Editing a minibinder against an archaeal SCP2 domain-containing protein

The starting design is a minibinder of 63 residues in three helices, modelled with its first and third helices lying against an SCP2 domain-containing protein from Archaea. Nothing here is measured in a lab: the structures and the effect of each edit all come from computer prediction.

Starting design: SDDENFDVEKEVRYVLFNVTDKEEMIRLLRRIIRRLRRRPRVTEEDERVLRVLRAYLRQVEAQ

Target, possibly one domain of the full protein: MSSKDILSVIVDGVNANPNVSKEIASWDKIIQFKLSDSPSYYVHVSQGKFSLAEGEKTPASATISAADSVLTEIFTGATDPVKAFLQGKVKISGDIFGAQKLTGIISKARK

Folding the sequences together gives this model.
Amino acid sequence: MSSKDILSVIVDGVNANPNVSKEIASWDKIIQFKLSDSPSYYVHVSQGKFSLAEGEKTPASATISAADSVLTEIFTGATDPVKAFLQGKVKISGDIFGAQKLTGIISKARK
Amino acid sequence: SDDENFDVEKEVRYVLFNVTDKEEMIRLLRRIIRRLRRRPRVTEEDERVLRVLRAYLRQVEAQ
């Protein structure tokens, strides 16, 4: 099971939550995931919903770069994202503060 | 508190998930870097963490 497959389940849960939809109703942001060993994918937040699509979307608000297994471990809760970040396994570029907001919503929804 | 009680993962978690002000983030990252560098025994792991945090600080400064 790839990180994209796991994130797809999380996105479905987020989209079913009216409190999240209200919070992000005015957002229009793209978070690009660039994988070292798998096809890239991105999350687009628009019109109160998250969408997940394969490929690259330019321009992106922020880019998160990692191996697929690292993102899989983060999305399943098998590894602490802070530990992965400090080990250099995850790189973030672009709009750091926008990425912070979106990843916070995803993290809360995983529970 | 004392550098030997310093929990770098806890401090970085706070910065990554709770701090939205650029100047505050710069201030906190610089403090974390300084405290980690001043540990009595700086390990290879500490050096890797320092490289990651310094790179991230440069990105924040450029925002």

The binder's Val12, Leu16, Val49, Val52, Leu53 and Tyr56 cover a hydrophobic patch formed by target Val82, Phe85, Leu86 and Ile96. Around it, Arg13 forms a salt bridge with target Asp80, the backbone near the end of helix 1 hydrogen-bonds to target Gln100, and Met25 in helix 2 meets target Phe97. Target residues are always labelled as such, and all others belong to the binder. Each step edits the parent sequence, meaning the best design so far, and is compared with it.

Q: Valine 49 in helix 3 rests against target Leu86. What happens on changing it to alanine?

A: Predicted binding is about the same, and the parent sequence stays. Ala49 still reaches target Leu86, so valine's extra methyl groups appear dispensable.

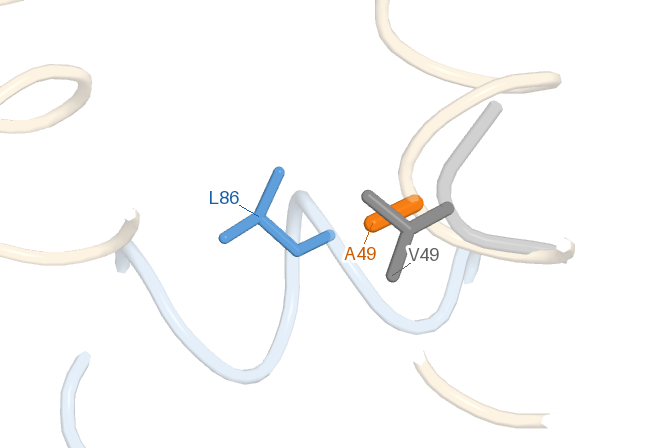
Valine 49 to alanine beside target Leu86, with the old side chain gray, the new one orange and the target blue. The close-ups each come from a single predicted structure, whose polar contacts are dashed; the text counts only contacts that most of the models share.

Q: Arg13 pairs with target Asp80, Gln59 hydrogen-bonds to the backbone of target Ile92, and Phe17 and Glu45 only graze the target. What follows from arginine 13 to glutamine, phenylalanine 17 to leucine, glutamate 45 to asparagine and glutamine 59 to methionine?

A: The step is a predicted loss and is dropped. Gln13 touches target Val82 but makes no salt bridge, while Met59 trades the hydrogen bond for packing against target Ile92, Ser93 and Ile96. The missing charge pair is a plausible cause, though no edit is isolated.

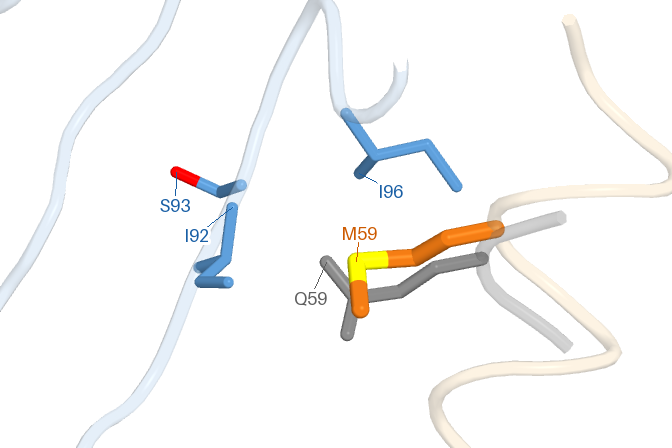
Glutamine 59 to methionine, with target Ile92, Ser93 and Ile96.

Q: Leu53 in helix 3 lies against target Leu86. How does leucine 53 to isoleucine fare?

A: The prediction hardly moves, so leucine stays. Ile53 holds the same contact, although Arg48 loses touch with target Gln87. A similarly sized hydrophobic side chain seems to serve equally well.

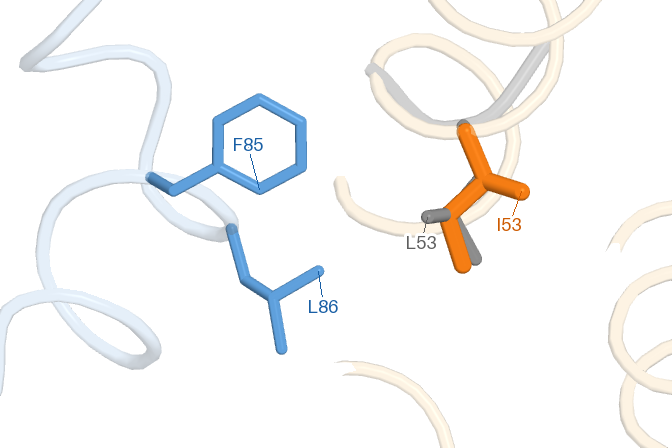
Leucine 53 to isoleucine, with target Phe85 and Leu86.

Q: The terminal Gln63 hydrogen-bonds to the backbone of target Gly94 and leans on target Ile96. What does glutamine 63 to asparagine do?

A: Predicted binding is weaker, and the edit is discarded. Asn63 loses both interactions and merely brushes target Gly94. It carries the same amide on a chain one carbon shorter, so reach probably matters here.

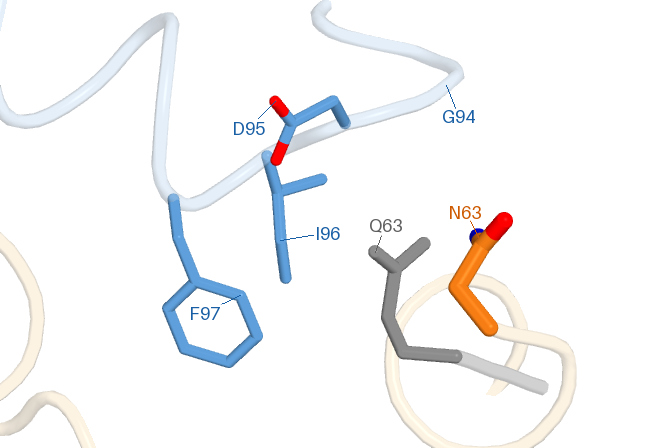
Glutamine 63 to asparagine, with target Gly94, Asp95, Ile96 and Phe97.

Q: Lys22 grazes target Phe97, Arg48 meets target Gln87, Leu53 covers target Leu86, and Gln59 bonds to target Ile92. What comes of lysine 22 to arginine, arginine 48 to leucine, leucine 53 to lysine and glutamine 59 to leucine?

A: A large predicted loss rules the set out. The binder cannot be placed reliably, so its new contacts are unknown. Lys53 is a reasonable suspect, since it would put a charge against the hydrophobic patch.

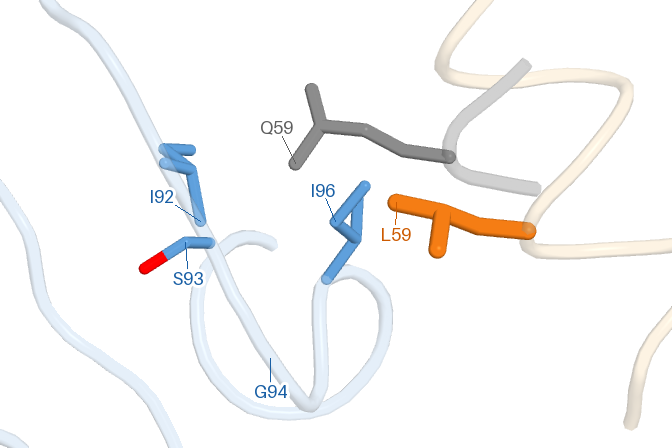
Glutamine 59 to leucine, with target Ile92, Ser93, Gly94 and Ile96.

Q: Lys22 skims target Phe97, Arg48 and Val49 touch target Gln87 and Leu86 respectively, and Arg54 has no lasting contact. What about lysine 22 to arginine, arginine 48 to glutamine, valine 49 to alanine and arginine 54 to glutamate?

A: Predicted binding holds level, and none is kept. Gln48 adds a hydrogen bond to the backbone of target Gln87, while Val19 loses its backbone bond to target Gln100. These changes may offset each other.

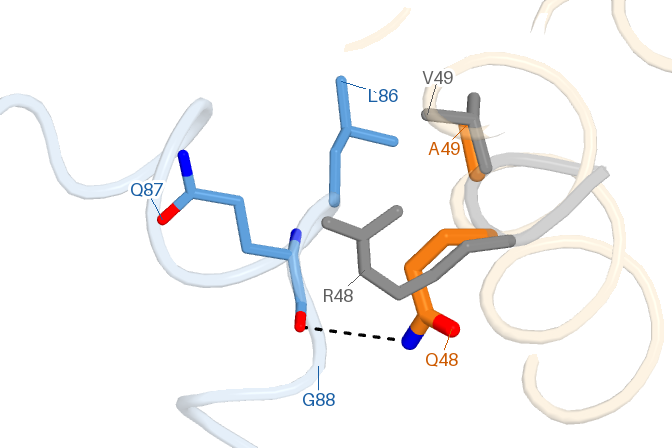
Arginine 48 to glutamine and valine 49 to alanine, with target Leu86, Gln87 and Gly88.

Q: Tyr56 in helix 3 sits against target Phe85 and Ile96. What is the effect of tyrosine 56 to phenylalanine?

A: This is a predicted gain, and Phe56 enters the parent sequence. The ring keeps both partners, while Lys22 settles against target Phe97 and Arg48 leaves target Gln87. The nonpolar site probably prefers a ring without a hydroxyl, which is costly to remove from water.

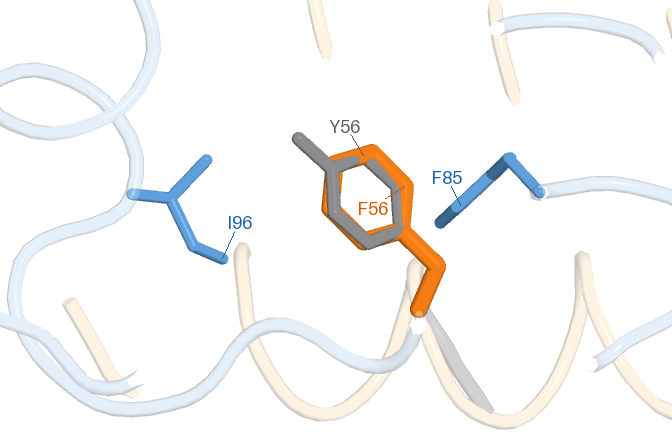
Tyrosine 56 to phenylalanine, with target Phe85 and Ile96.

Q: Lys22 in helix 2 now rests on target Phe97. What does lysine 22 to arginine do alone?

A: It makes no clear predicted difference and is not kept. Arg22 lies against the same ring, suggesting that either long, positive side chain fits.

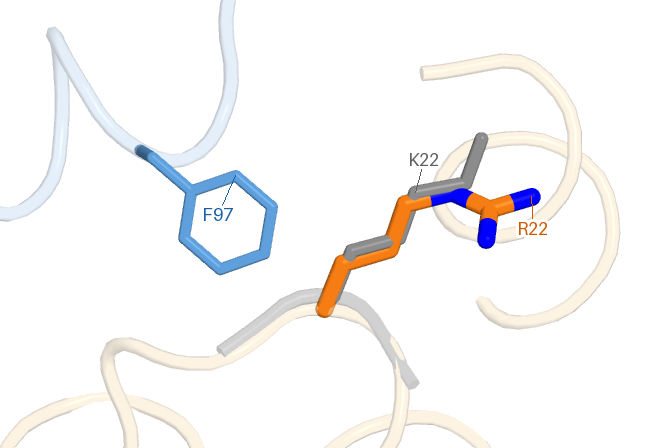
Lysine 22 to arginine, with target Phe97.

Q: Glu9 in helix 1 lies near the similarly negative target Asp80. Lys22 touches target Phe97, Arg48 grazes target Leu86, and Gln59 bonds to target Ile92. How do glutamate 9 to valine, lysine 22 to arginine, arginine 48 to glutamine and glutamine 59 to leucine fare together?

A: Predicted binding is stronger, and all four join the parent sequence. Val9 contacts target Val82 and Lys83, Arg22 stays on target Phe97, Gln48 meets target Gln87, and Leu59 lies across target Ile92, Ser93 and Ile96. Added packing or reduced repulsion could be responsible, but this step cannot separate them.

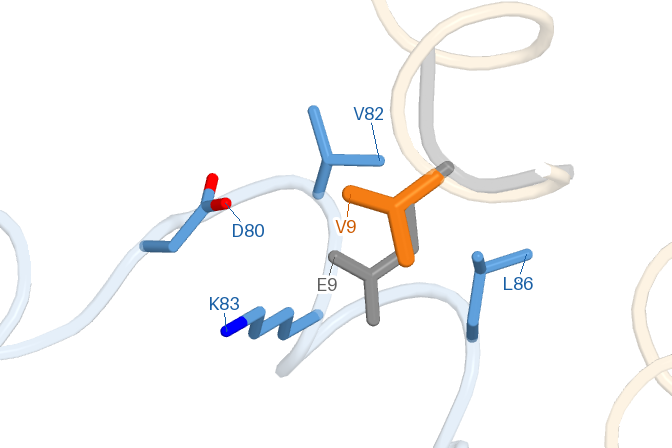
Glutamate 9 to valine, with target Asp80, Val82, Lys83 and Leu86.

Q: Arg13 pairs with target Asp80, Arg22 meets target Phe97, Phe56 contacts target Phe85, Ile92 and Ile96, and Gln63 bonds to the backbone of target Gly94 and Ile96. What follows from arginine 13 to leucine, arginine 22 to histidine, phenylalanine 56 to lysine and glutamine 63 to lysine?

A: Predicted binding is far weaker, and the edits are dropped. No dependable arrangement of the complex emerges. Removing the salt bridge while putting a charge into the hydrophobic site at position 56 probably contributes.

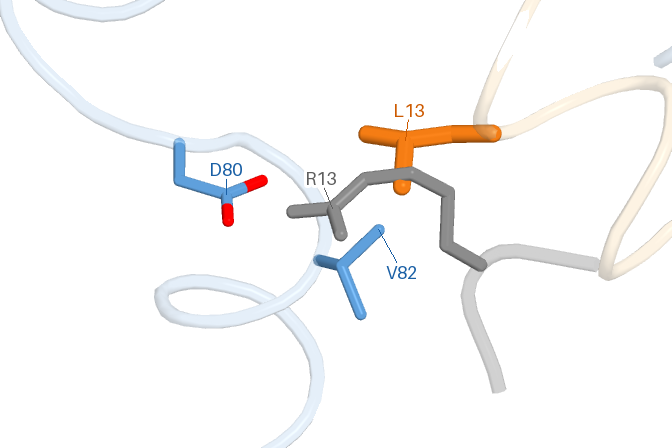
Arginine 13 to leucine, with target Asp80 and Val82, the variant overlaid on the parent's pose.

Q: Arg54 in helix 3 makes no consistent contact with the target. What happens with arginine 54 to glutamate?

A: The prediction is essentially unchanged, so arginine remains. Glu54 also finds no partner on the target, which likely explains why reversing the charge is tolerated.

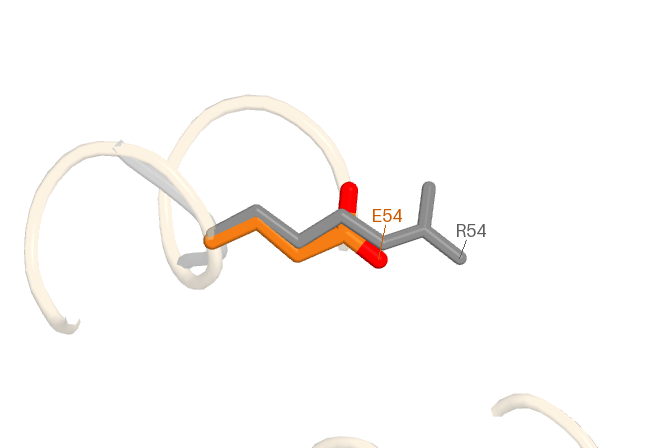
Arginine 54 to glutamate, with no target residue near enough to draw.

Q: Val9 touches target Val82 and Lys83. What does the reversal, valine 9 to glutamate, do?

A: Predicted binding stays about level, and Val9 is retained. Glu9 again sits near target Asp80 and touches target Lys83. That repulsion seems to cost little, so the earlier four-edit predicted gain probably owes more to the other edits.

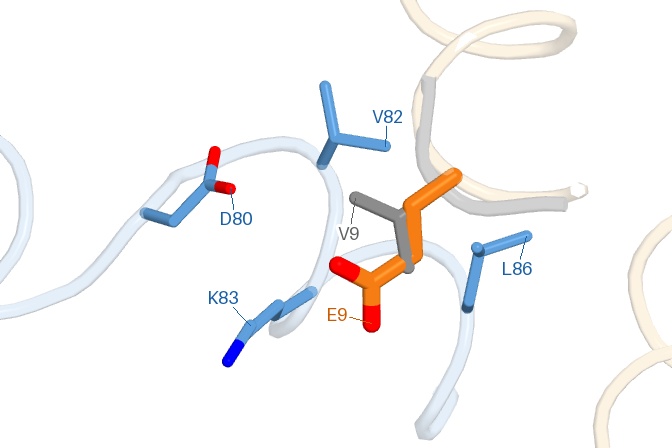
Valine 9 to glutamate, with target Asp80, Val82, Lys83 and Leu86.

Q: Val15 and Phe17 brush target Gln100, Val49 meets target Leu86, and Phe56 contacts target Phe85, Ile92 and Ile96. What comes of valine 15 to alanine, phenylalanine 17 to alanine, valine 49 to threonine and phenylalanine 56 to leucine?

A: The predicted loss is large, and the parent sequence stands. Ala15 gains a backbone bond to target Gln100, but Leu56 misses target Ile92, and Val12 and Leu16 both come off target Phe85. Shrinking several side chains at once may loosen the fit around that ring.

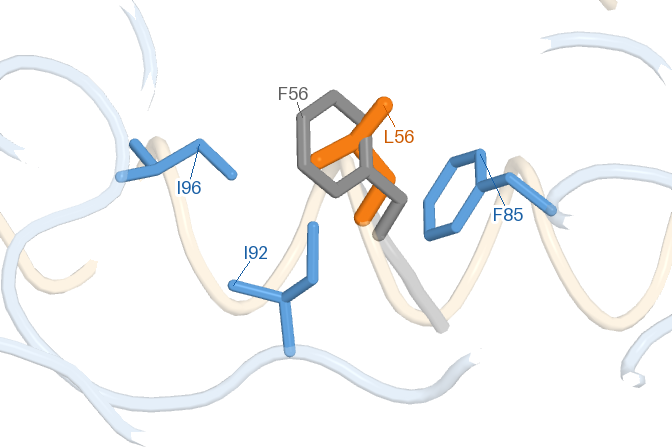
Phenylalanine 56 to leucine, with target Phe85, Ile92 and Ile96.

Q: Asn5 and Arg38 have no stable target partners, Val9 touches target Val82 and Lys83, and Val49 touches target Leu86. What about asparagine 5 to glycine, valine 9 to glutamate, arginine 38 to serine and valine 49 to alanine?

A: Neither a gain nor a loss is predicted, and nothing is carried forward. Gly5 and Ser38 stay off the interface, Glu9 neighbors target Asp80, and Ala49 keeps its contact. This fits the tolerance already seen at positions 9 and 49.

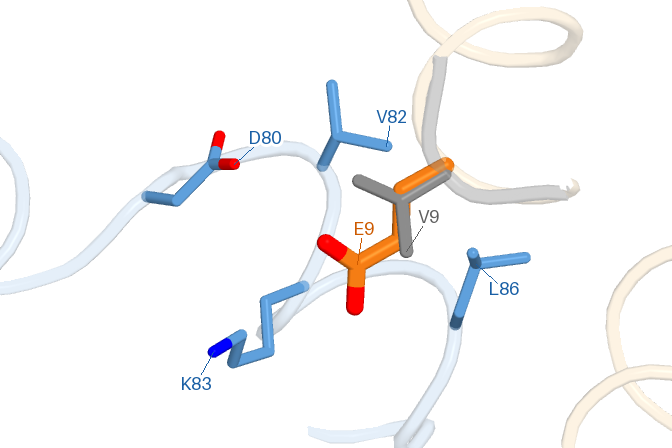
Valine 9 to glutamate near target Asp80, Val82, Lys83 and Leu86.

Q: Val9 and Val49 have those same partners, while Leu50 and Ala55 in helix 3 have no regular ones. How do valine 9 to glutamate, valine 49 to alanine, leucine 50 to isoleucine and alanine 55 to serine fare?

A: Predicted binding roughly matches that of the parent sequence, which stays. Glu9 is again near target Asp80 and Ala49 on target Leu86. Ile50 and Ser55 are mild substitutions outside the contact surface, which probably makes them harmless.

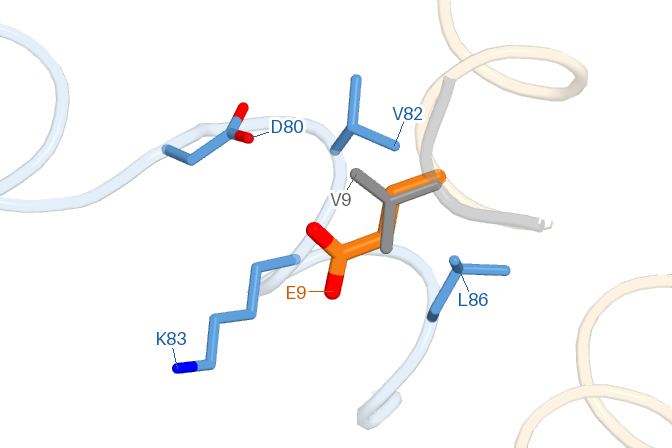
Valine 9 to glutamate, shown alongside target Asp80, Val82, Lys83 and Leu86.

Q: Val12 nestles among target Val82, Phe85 and Leu86, Phe17 skims the target, the Val19 backbone bonds to target Gln100, and Gln63 bonds to target Gly94 and Ile96. What follows from valine 12 to phenylalanine, phenylalanine 17 to tyrosine, valine 19 to tyrosine and glutamine 63 to valine?

A: Much weaker binding is predicted, and the set is discarded. Phe12 keeps its partners, but Tyr19 and Val63 lose theirs, and Leu16 gives up target Phe85 and its bond to target Gln100. Added bulk may displace helix 1, and valine has no amide to replace that of Gln63.

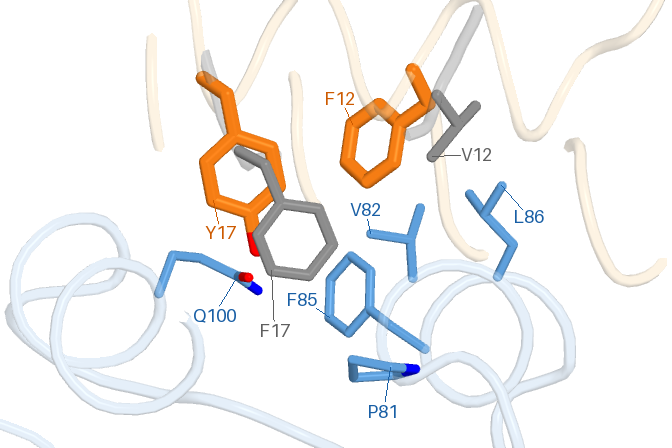
Valine 12 to phenylalanine and phenylalanine 17 to tyrosine, with target Pro81, Val82, Phe85, Leu86 and Gln100.

Q: Arg13 pairs with target Asp80, Gln48 meets target Gln87, Val49 meets target Leu86, and Leu59 covers target Ile92, Ser93 and Ile96. What is the effect of arginine 13 to tyrosine, glutamine 48 to asparagine, valine 49 to isoleucine and leucine 59 to asparagine?

A: The step brings a large predicted loss and is not kept. Tyr13 makes no salt bridge, Asn48 leaves target Gln87, and Asn59 swaps packing for a bond to the backbone of target Ile92. Gln63 also lets go of target Ile96. The lost charge pair and lost packing probably add up.

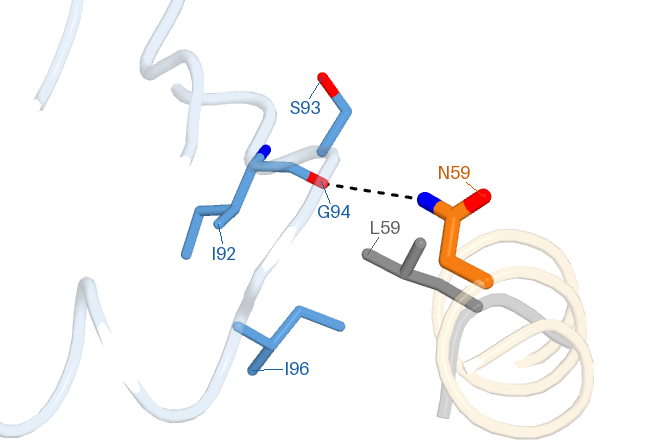
Leucine 59 to asparagine, with target Ile92, Ser93, Gly94 and Ile96.

Q: Arg13 pairs with target Asp80, Val15 grazes target Gln100, Leu16 contacts target Phe85 and Gln100, and Leu53 rests on target Leu86. What comes of arginine 13 to glutamate, valine 15 to tyrosine, leucine 16 to glutamate and leucine 53 to methionine?

A: Predicted binding falls sharply, and the parent sequence is retained. The binder's position is too uncertain to read contacts from. In the parent's arrangement, Glu13 would face the negative target Asp80 and Glu16 the nonpolar target Phe85, both likely unfavorable.

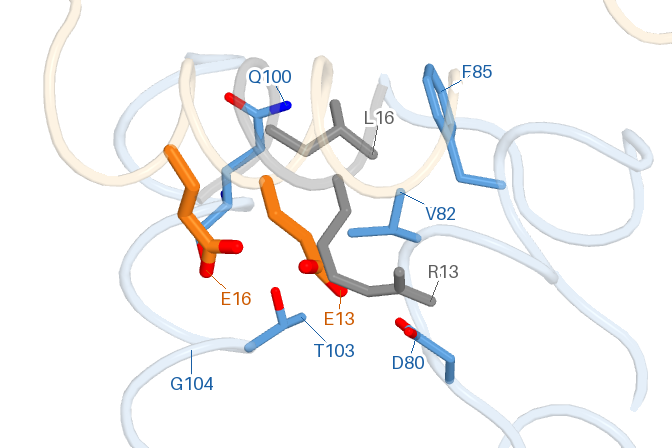
Leucine 16 to glutamate and arginine 13 to glutamate, with target residues including Asp80, Val82, Phe85 and Gln100.

The best design overall carries tyrosine 56 to phenylalanine, glutamate 9 to valine, lysine 22 to arginine, arginine 48 to glutamine and glutamine 59 to leucine. Its predicted binding is stronger than the starting design's, and its interface is modelled with confidence.

Final design: SDDENFDVVKEVRYVLFNVTDREEMIRLLRRIIRRLRRRPRVTEEDEQVLRVLRAFLRLVEAQ

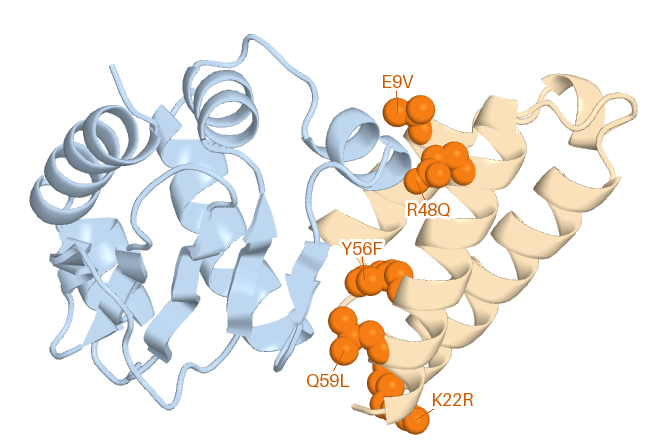
The final complex, with the target pale blue, the binder pale orange and the side chains that differ from the start as orange spheres.

The predictions favor a binder that covers target Val82, Phe85, Leu86, Ile92 and Ile96 with nonpolar side chains, here Val12, Leu16, Val52, Leu53, Phe56 and Leu59. Phenylalanine over tyrosine at position 56 is the only predicted gain traced to a single edit, while Leu59 and Gln48 are supported only as part of a group. At the rim, the predictions favor a glutamine at position 63, long enough to reach the backbone of target Gly94. They also appear to favor Arg13 opposite target Asp80: every step replacing it is a predicted loss, though always alongside other edits.

Positions 9, 22, 49 and 54 tolerate the single substitutions tried, and position 53 accepts isoleucine. Judging from combined edits, the things to avoid are charges at positions 16, 53 and 56, several smaller side chains around the core at once, and added bulk that may disturb the backbone bonds from Leu16 and Val19 to target Gln100.